Substitutions in a nanobody designed against a bacterial YbjN domain-containing protein

Target, a bacterial YbjN domain-containing protein or one domain of it: MKIGHLVQIAADLEEAGLIWQPEIGDEVSEKSQPVRVSILVDPQGMTPSELRTTFLWLPTVEQLINQLEARQAILFHAGLELSEKEYCYRTVIRASVGEFEASAQTLRCALALSMRDFLLAKNYAVN

Starting nanobody (VHH): QVQLQESGGGLVQPGGSLRLSCAASGSIGPIFAMGWYRQPPGKQREWVATIYDSGYALYADSVKGRFAISRDNAKNTVYLQMNDLKPEDTAVYYCNAYTYDGESWGQGTQVTVSS

The predicted pose of the binder on its target:
């Protein structure tokens, strides 16, 4: 599984307005070297704002679900599907602004893609 | 392999502007991000800016508000607009590209900011 795909989706999430509240143990990509993925173990005196400037948050499946719950959205479907002899994951987010379906090679990427589309639609509805 | 060619470097006075270009060519898989780095005289290479395929752009603190990175996906070209240049911006500027399998670098272009 290629880490660059998850990093690209995470960048889209940040652009769509996902706000990282940094915690020890979070998985991150270095903004100065996007292919460098690591675990935040020592913030070295950085404030949350400085951490957001330095790192891109790579949310886990559980963290993405928590973000949905905070926005009163439902993970309506998450499933592993076999299509043309290849596995893929399909997710569906249901919210007041619509339904958001995505598929990807991992559950994390599929859910992150659905989350991105949900956040973008929510931003448009507010503005 | 992705091949990168920078252009647009030169000599400029403090307060001036330059626009760097980096054209990507070759036959490697999708590029998810491109960026600019610089190596000042006698110093290590440092990050300047990154732009993701979506157009989302990120900057080092030292250049925020003065530099703008942009991308023309149709031409596989990234640009760095550098405004309000200062002597400390003097460096060799390198373009890079991130693919899902790794990264590629250009050969660099010299930017000199001097009175």
């Amino acid at each position: 599984m290629k880490i660059g795909h998850l990093v690209q989706i995470a960048a889209d999430l940040e652009e769509a307005g996902l706000i990282w509240q940094p915690e020890i143990g979070d998985e991150v990509s270095e903004k100065s070297q996007p292919v460098r993925v690591s675990i935040l173990v020592d913030p070295q005196g950085m404030t949350p704002s400085e951490l957001r400037t330095t790192f891109l948050w790579l949310p886990t499946v559980e963290q993405l679900i928590n973000q949905l719950e905070a926005r009163q959205a439902i993970l309506f479907h998450a499933g592993l599907e076999l299509s043309e002899k290849e596995y893929c994951y399909r997710t569906v987010i249901r919210a007041s602004v619509g339904e958001f379906e995505a598929s990807a090679q991992t559950l994390r990427c599929a859910l992150a893609l659905s989350m991105r589309d949900f956040l973008l639609a929510k931003n448009y509805a507010v503005n | 392999q992705v091949q990168l060619q920078e252009s647009g470097g030169g000599l400029v006075q403090p307060g001036g502007s330059l626009r760097l270009s980096c054209a990507a060519s070759g036959s490697i898989g999708p590029i998810f991000a491109m960026g600019w780095y610089r190596q000042p005289p006698g110093k290590q290479r440092e990050w300047v800016a990154t732009i993701y395929d979506s157009g989302y752009a990120l900057y080092a603190d030292s250049v925020k508000g003065r530099f703008a990175i942009s991308r023309d996906n149709a031409k596989n070209t990234v640009y760095l607009q550098m405004n309000d240049l200062k002597p400390e911006d003097t460096a060799v500027y390198y373009c890079n590209a991130y693919t899902y399998d790794g990264e590629s670098w250009g050969q660099g272009t010299q930017v000199t900011v001097s009175s």

The site comprised a helical stretch of the target, from Ile3 to Glu15, and a loop from Lys31 to Val35, with Leu56 nearby. Target Gly4, Val7, Ala11, Pro34 and Val35 offered nonpolar surface, while Asp12, Glu14 and Glu15 formed an acidic patch. Residues are numbered sequentially along each chain, not by an antibody scheme, and all substitutions were in the binder. The structures and changes in binding described here were predicted, not measured.

The first step changed Tyr56 to Phe in CDR2. The tyrosine lay against target Ala11, Glu14 and Glu15 and hydrogen-bonded to Glu14. The model rated the variant less likely to bind than the start. It could not be placed reliably, and losing the hydroxyl's bond to Glu14 may have mattered in this sequence.

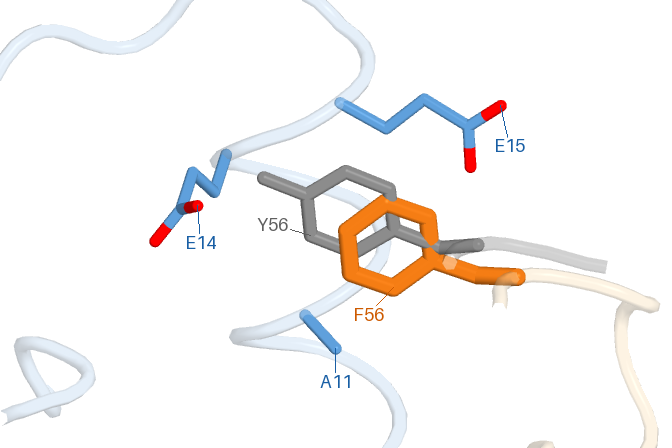
Tyr56 to Phe, with the old side chain gray, the new one orange, and target Ala11, Glu14 and Glu15 blue. In every panel, a dashed line is a polar contact in that particular model; the text goes by what most predictions agree on, which may be fewer bonds.

Step 2 combined Tyr52 to Phe with Leu58 to Phe, both in CDR2. Tyr52 had touched target Ala11 and Pro34, and Leu58 target Lys31. Predicted binding was essentially unchanged, so the starting design was retained. Phe52 additionally reached target Val7 and Gln8, and Phe58 reached Glu14, but binder Tyr56 left Ala11; gains and losses may have cancelled.

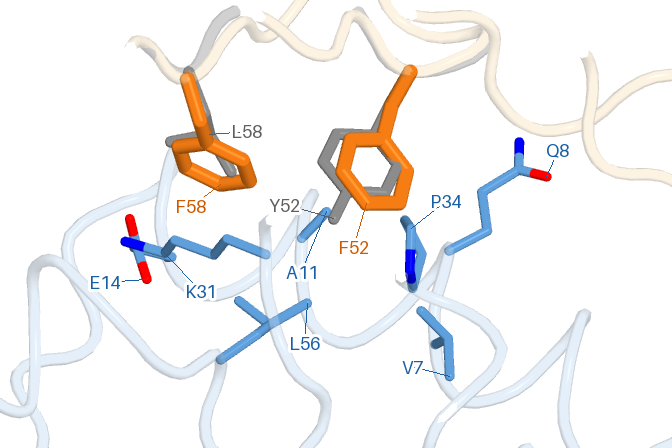
Tyr52 to Phe and Leu58 to Phe, with target Val7, Gln8, Ala11, Glu14, Lys31 and Pro34.

Step 3 made Tyr52 to Phe alone, removing the hydroxyl from the ring beside target Ala11 and Pro34. Binding became less likely, by the model, and no dependable complex emerged. Tyr52 had shown no hydrogen bond to the target, so its contacts did not explain the loss.

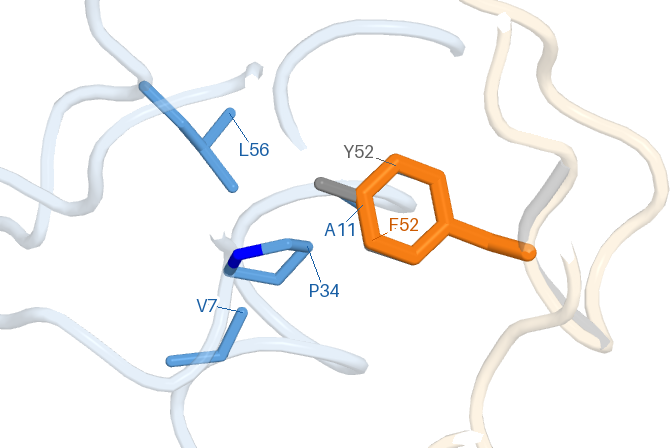
Tyr52 to Phe, laid onto the earlier design's pose, with target Val7, Ala11, Pro34 and Leu56.

Step 4 paired Tyr52 to Phe with Thr99 to Arg, at a CDR3 position without consistent target contact. This variant was predicted less likely to bind than the start. Its placement was uncertain, and the arginine evidently did not compensate for Phe52.

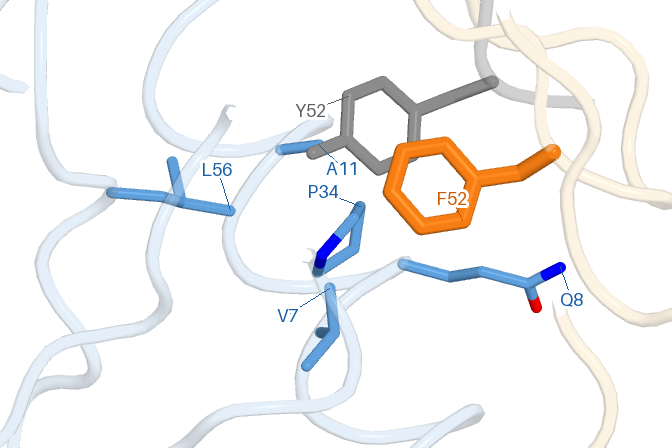
Tyr52 to Phe beside target Val7, Gln8, Ala11, Pro34 and Leu56.

Step 5 changed Tyr100 to Asp in CDR3. The tyrosine had rested on target Gly4 and His5 and hydrogen-bonded to Gln8. The model found the variant more likely to bind, and it became the best design so far. Asp100 touched target Lys2 and hydrogen-bonded to the backbone of Ile3 and Gly4, while binder Ala33 gained contact with target Pro34, and binder Tyr52 with target Leu56. Backbone amides at the start of a helix lack their usual partners, so the carboxylate probably served as a cap.

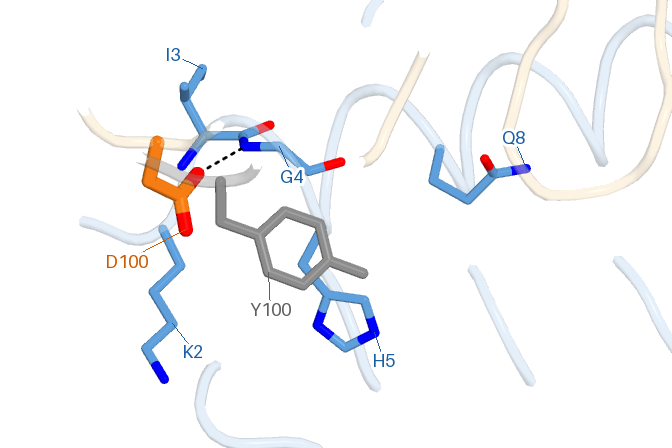
Tyr100 to Asp, with target Lys2, Ile3, Gly4, His5 and Gln8.

With Asp100 carried forward, step 6 changed Tyr56 to Val, replacing the ring that lay on target Ala11, Glu14 and Glu15. The predicted likelihood of binding fell. Val56 touched only Glu15, the new Ala33 and Tyr52 contacts disappeared, and binder Thr50 lost a hydrogen bond to the target Lys31 backbone. In this setting, the smaller residue seemed to loosen CDR2.

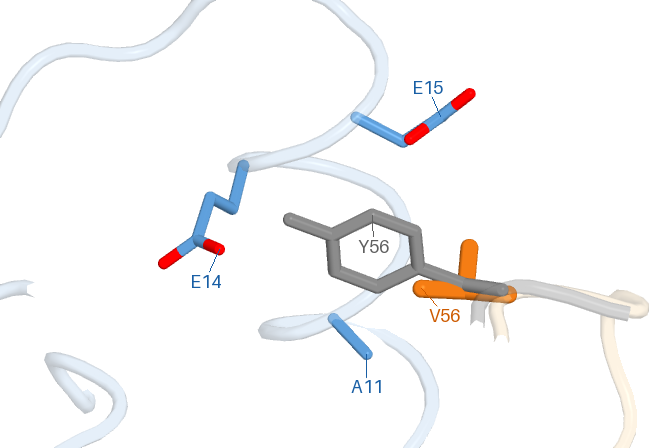
Tyr56 to Val beside target Ala11, Glu14 and Glu15.

Step 7 tried Tyr56 to Ile at the same spot on the helix. By the model, this variant was far less likely to bind than the best design so far. No reliable arrangement was found, leaving the size of the drop unexplained.

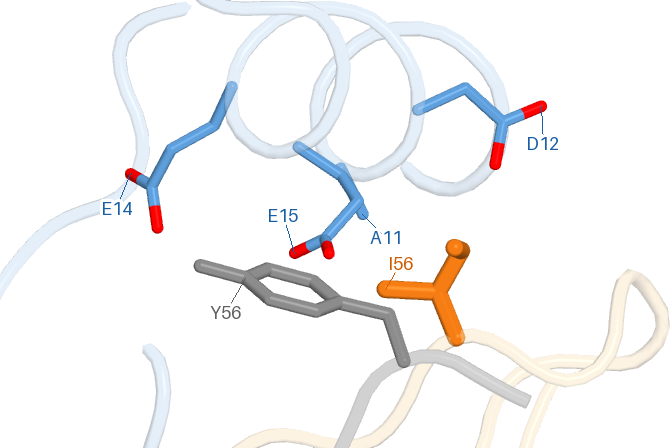
Tyr56 to Ile, with target Ala11, Asp12, Glu14 and Glu15.

Step 8 joined Tyr52 to Phe and Tyr56 to Val, altering both residues that met target Ala11. Binding was predicted to be much less likely. Without a trustworthy complex, the loss could not be divided between the substitutions.

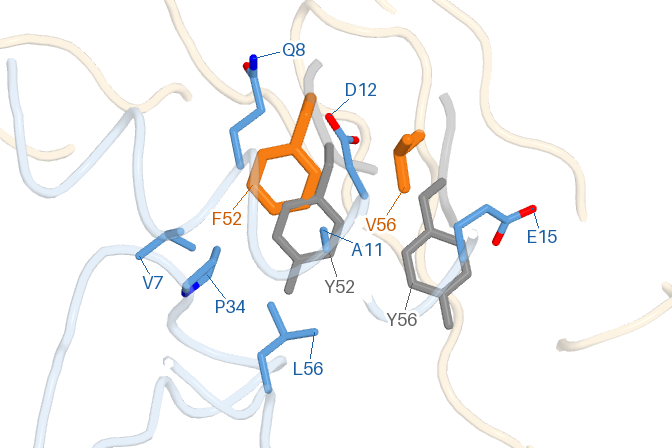
Tyr52 to Phe and Tyr56 to Val, with target Val7, Gln8, Ala11, Glu15 and Pro34.

Step 9 applied Tyr52 to Phe alone to the Asp100 design, where the tyrosine touched target Ala11, Pro34 and Leu56. The model judged it far less likely to bind and could not settle its position. The hydroxyl may have supported the shape of CDR2, although no contact demonstrated this.

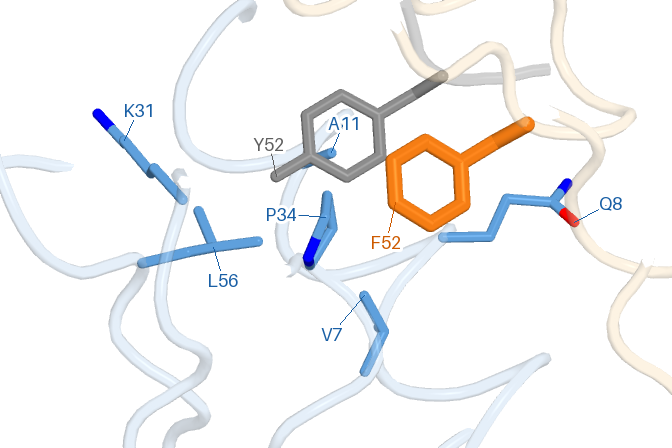
Tyr52 to Phe among target Val7, Gln8, Ala11, Lys31, Pro34 and Leu56.

Step 10 changed Leu58 to Phe where the leucine met target Lys31. The variant came out less likely to bind in the model. Phe58 still touched only Lys31, while binder Ala33 lost target Pro34 and binder Tyr52 lost target Leu56. The larger ring may have shifted its neighbours here without gaining anything itself.

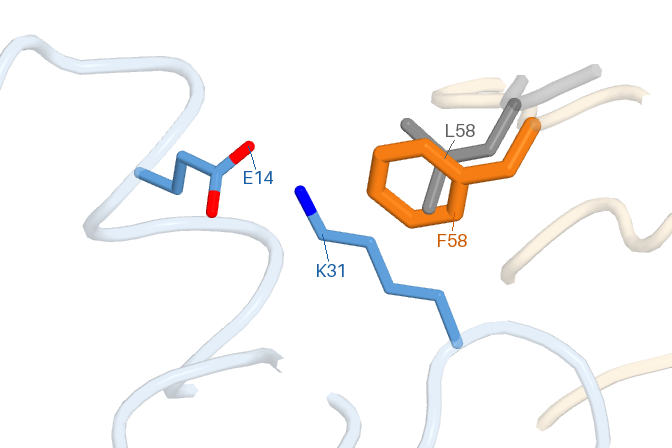
Leu58 to Phe beside target Glu14 and Lys31.

Step 11 combined Leu58 to Phe with Tyr98 to Phe in CDR3. Leu58 had touched target Lys31, and Tyr98 target Gln33, Pro34 and Val35. Predicted binding became more likely, and both substitutions entered the best design so far. Phe98 left Gln33 and added target Met1, Gly4 and Val7, while Phe58 added Glu14. Binder Asp53 and Ser54 gained hydrogen bonds to target Gln8 and Glu15, respectively, although the Ala33 contact with Pro34 and the Asp100 bond to Ile3 were lost. Comparison with step 10 suggested that Phe98 made the difference, perhaps by sitting better on nonpolar surface, but it was never tested without Phe58.

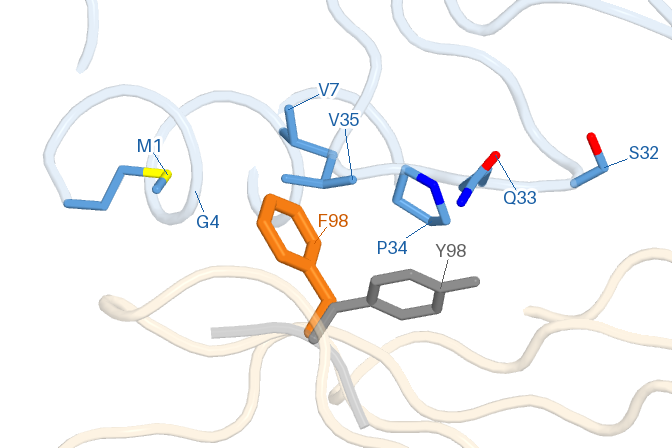
Tyr98 to Phe, with target Met1, Gly4, Val7, Gln33, Pro34 and Val35.

Step 12 changed Phe32 to Ser in CDR1, where the ring covered target Gly4, His5 and Gln8. The modelled likelihood of binding dropped sharply. The variant had no reliable placement, and a small polar residue presumably could not cover this face of the helix.

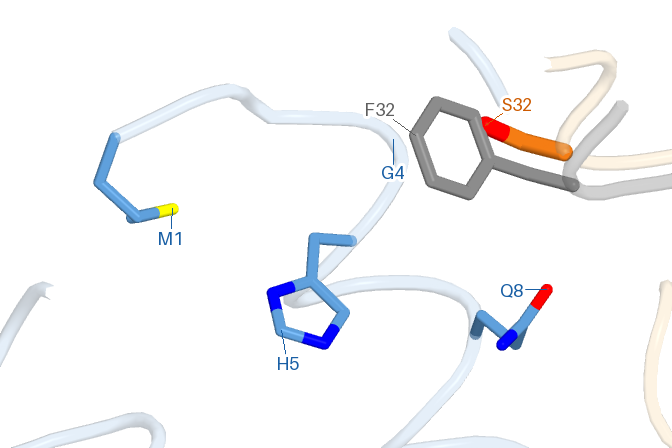
Phe32 to Ser beside target Met1, Gly4, His5 and Gln8.

Step 13 replaced the same ring through Phe32 to Ile. The model rated this less likely to bind than the best design so far. Ile32 kept target Gly4 and Gln8 but not His5; binder Ala33 regained Pro34, while Asp53 packing against Gln8 and the Ser54 bond to Glu15 disappeared. Aliphatic bulk seemed to replace the flat ring only in part.

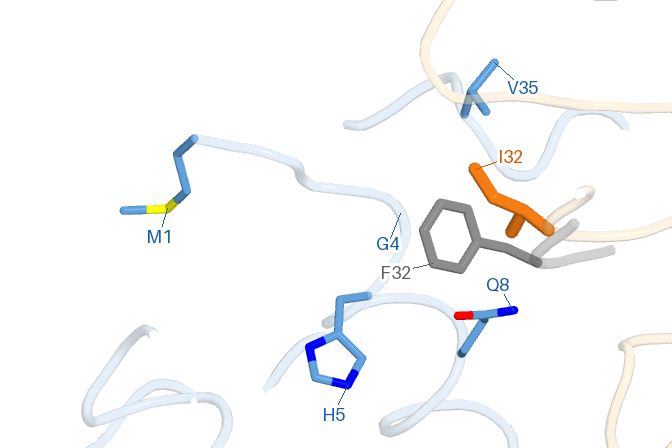
Phe32 to Ile, with target Met1, Gly4, His5, Gln8 and Val35.

Step 14 changed Gly102 to Tyr in CDR3, where the glycine only grazed target Met1 and Val35. Binding was less likely, by the model. Tyr102 found no lasting partner. Binder Tyr52 reached target Val7 and Asp100 recovered its bond to Ile3, but binder Asp53, Ser54 and Tyr56 lost hydrogen bonds to the helix. The added bulk may have tilted the binder.

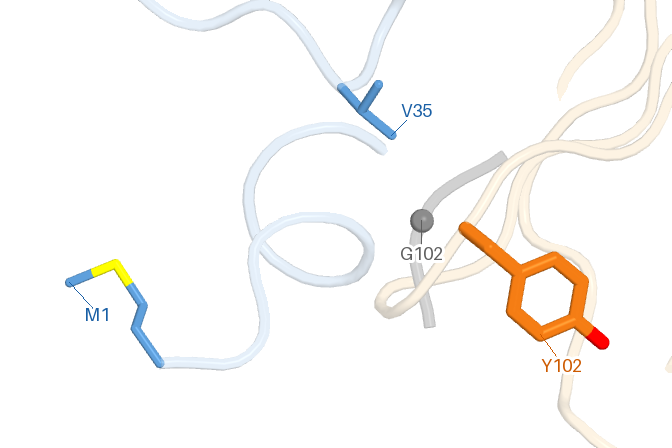
Gly102 to Tyr near target Met1 and Val35.

Step 15 changed Asp100 to Val. In the best design so far, the aspartate touched target Met1 and hydrogen-bonded to its backbone. The variant was predicted far less likely to bind. Its position was unresolved, but a valine side chain cannot form hydrogen bonds, which probably removed an anchor at the target's N-terminal end.

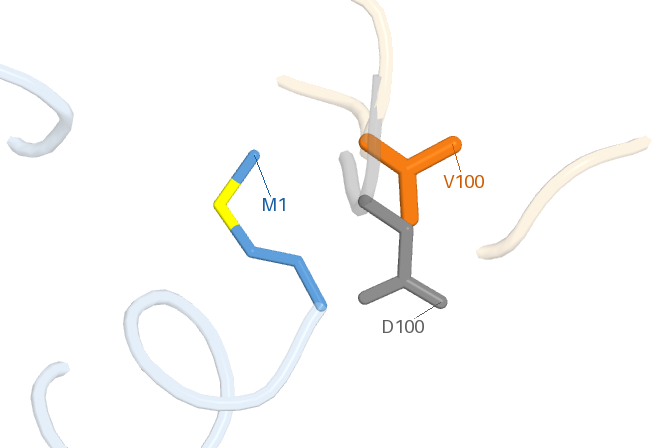
Asp100 to Val beside target Met1.

Step 16 made Tyr56 to Val in the design carrying Phe58, Phe98 and Asp100. The tyrosine still lay on target Ala11, Glu14 and Glu15 and bonded to Glu14. The model found this variant far more likely to bind, and it was kept. Val56 touched Ala11 and Glu15, binder Tyr52 reached target Val7, Phe58 reached target Leu56, and Asp100 regained its bond to Ile3. Binder Asp53 gave up packing and a hydrogen bond with Gln8, and Ser54 its bond to Glu15. Since the same substitution had been unfavorable in step 6, its benefit depended on Phe58, Phe98 or both. With Phe58 already against Glu14, a smaller neighbour may have let CDR2 settle closer.

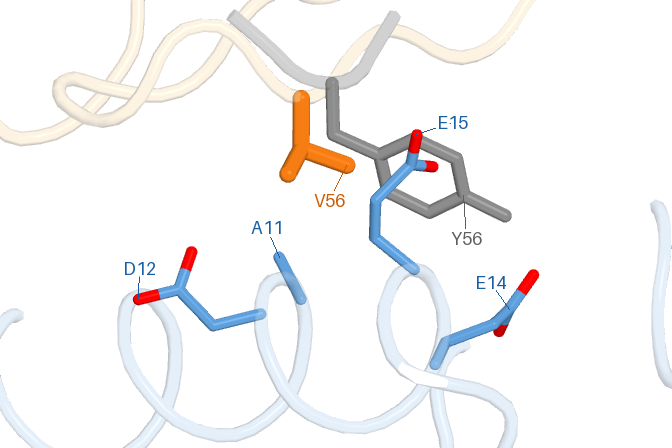
Tyr56 to Val, with target Ala11, Asp12, Glu14 and Glu15.

The best design overall carried Tyr56 to Val, Leu58 to Phe, Tyr98 to Phe and Tyr100 to Asp. By the model, it was far more likely to bind than the start, and its interface was predicted with confidence.

Final nanobody: QVQLQESGGGLVQPGGSLRLSCAASGSIGPIFAMGWYRQPPGKQREWVATIYDSGVAFYADSVKGRFAISRDNAKNTVYLQMNDLKPEDTAVYYCNAFTDDGESWGQGTQVTVSS

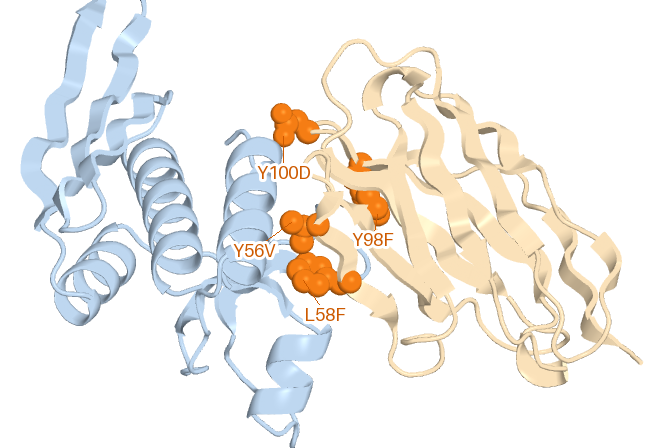
The final complex, with the target pale blue, the binder pale orange, and side chains that differ from the start as orange spheres.

The predictions favored a binder with a polar anchor at the start of the target helix and aromatic rings across the helix and loop. Binder Asp100 supplied the anchor, bonding to the backbone of target Ile3 and Gly4. Binder Phe32 covered target Gly4, Val7, Pro34 and Val35, Phe98 lay along Gln33 to Val35, and Tyr52 spanned Val7, Gln8, Ala11 and Pro34. Near the acidic patch, the model preferred a small valine at binder position 56, but only once Phe58 and Phe98 were present. Binder Tyr37, Trp47 and Thr50 held the target loop around Lys31 and Ser32, and Ser54 bonded to Gln8 and Asp12, although these positions were never varied.

The predictions argued against losing the ring at binder position 32, removing the Tyr52 hydroxyl, placing valine at 100 or adding tyrosine at 102. Positions 56 and 58 were best judged in combination with other changes, since a substitution disfavored in one design could be favored in another.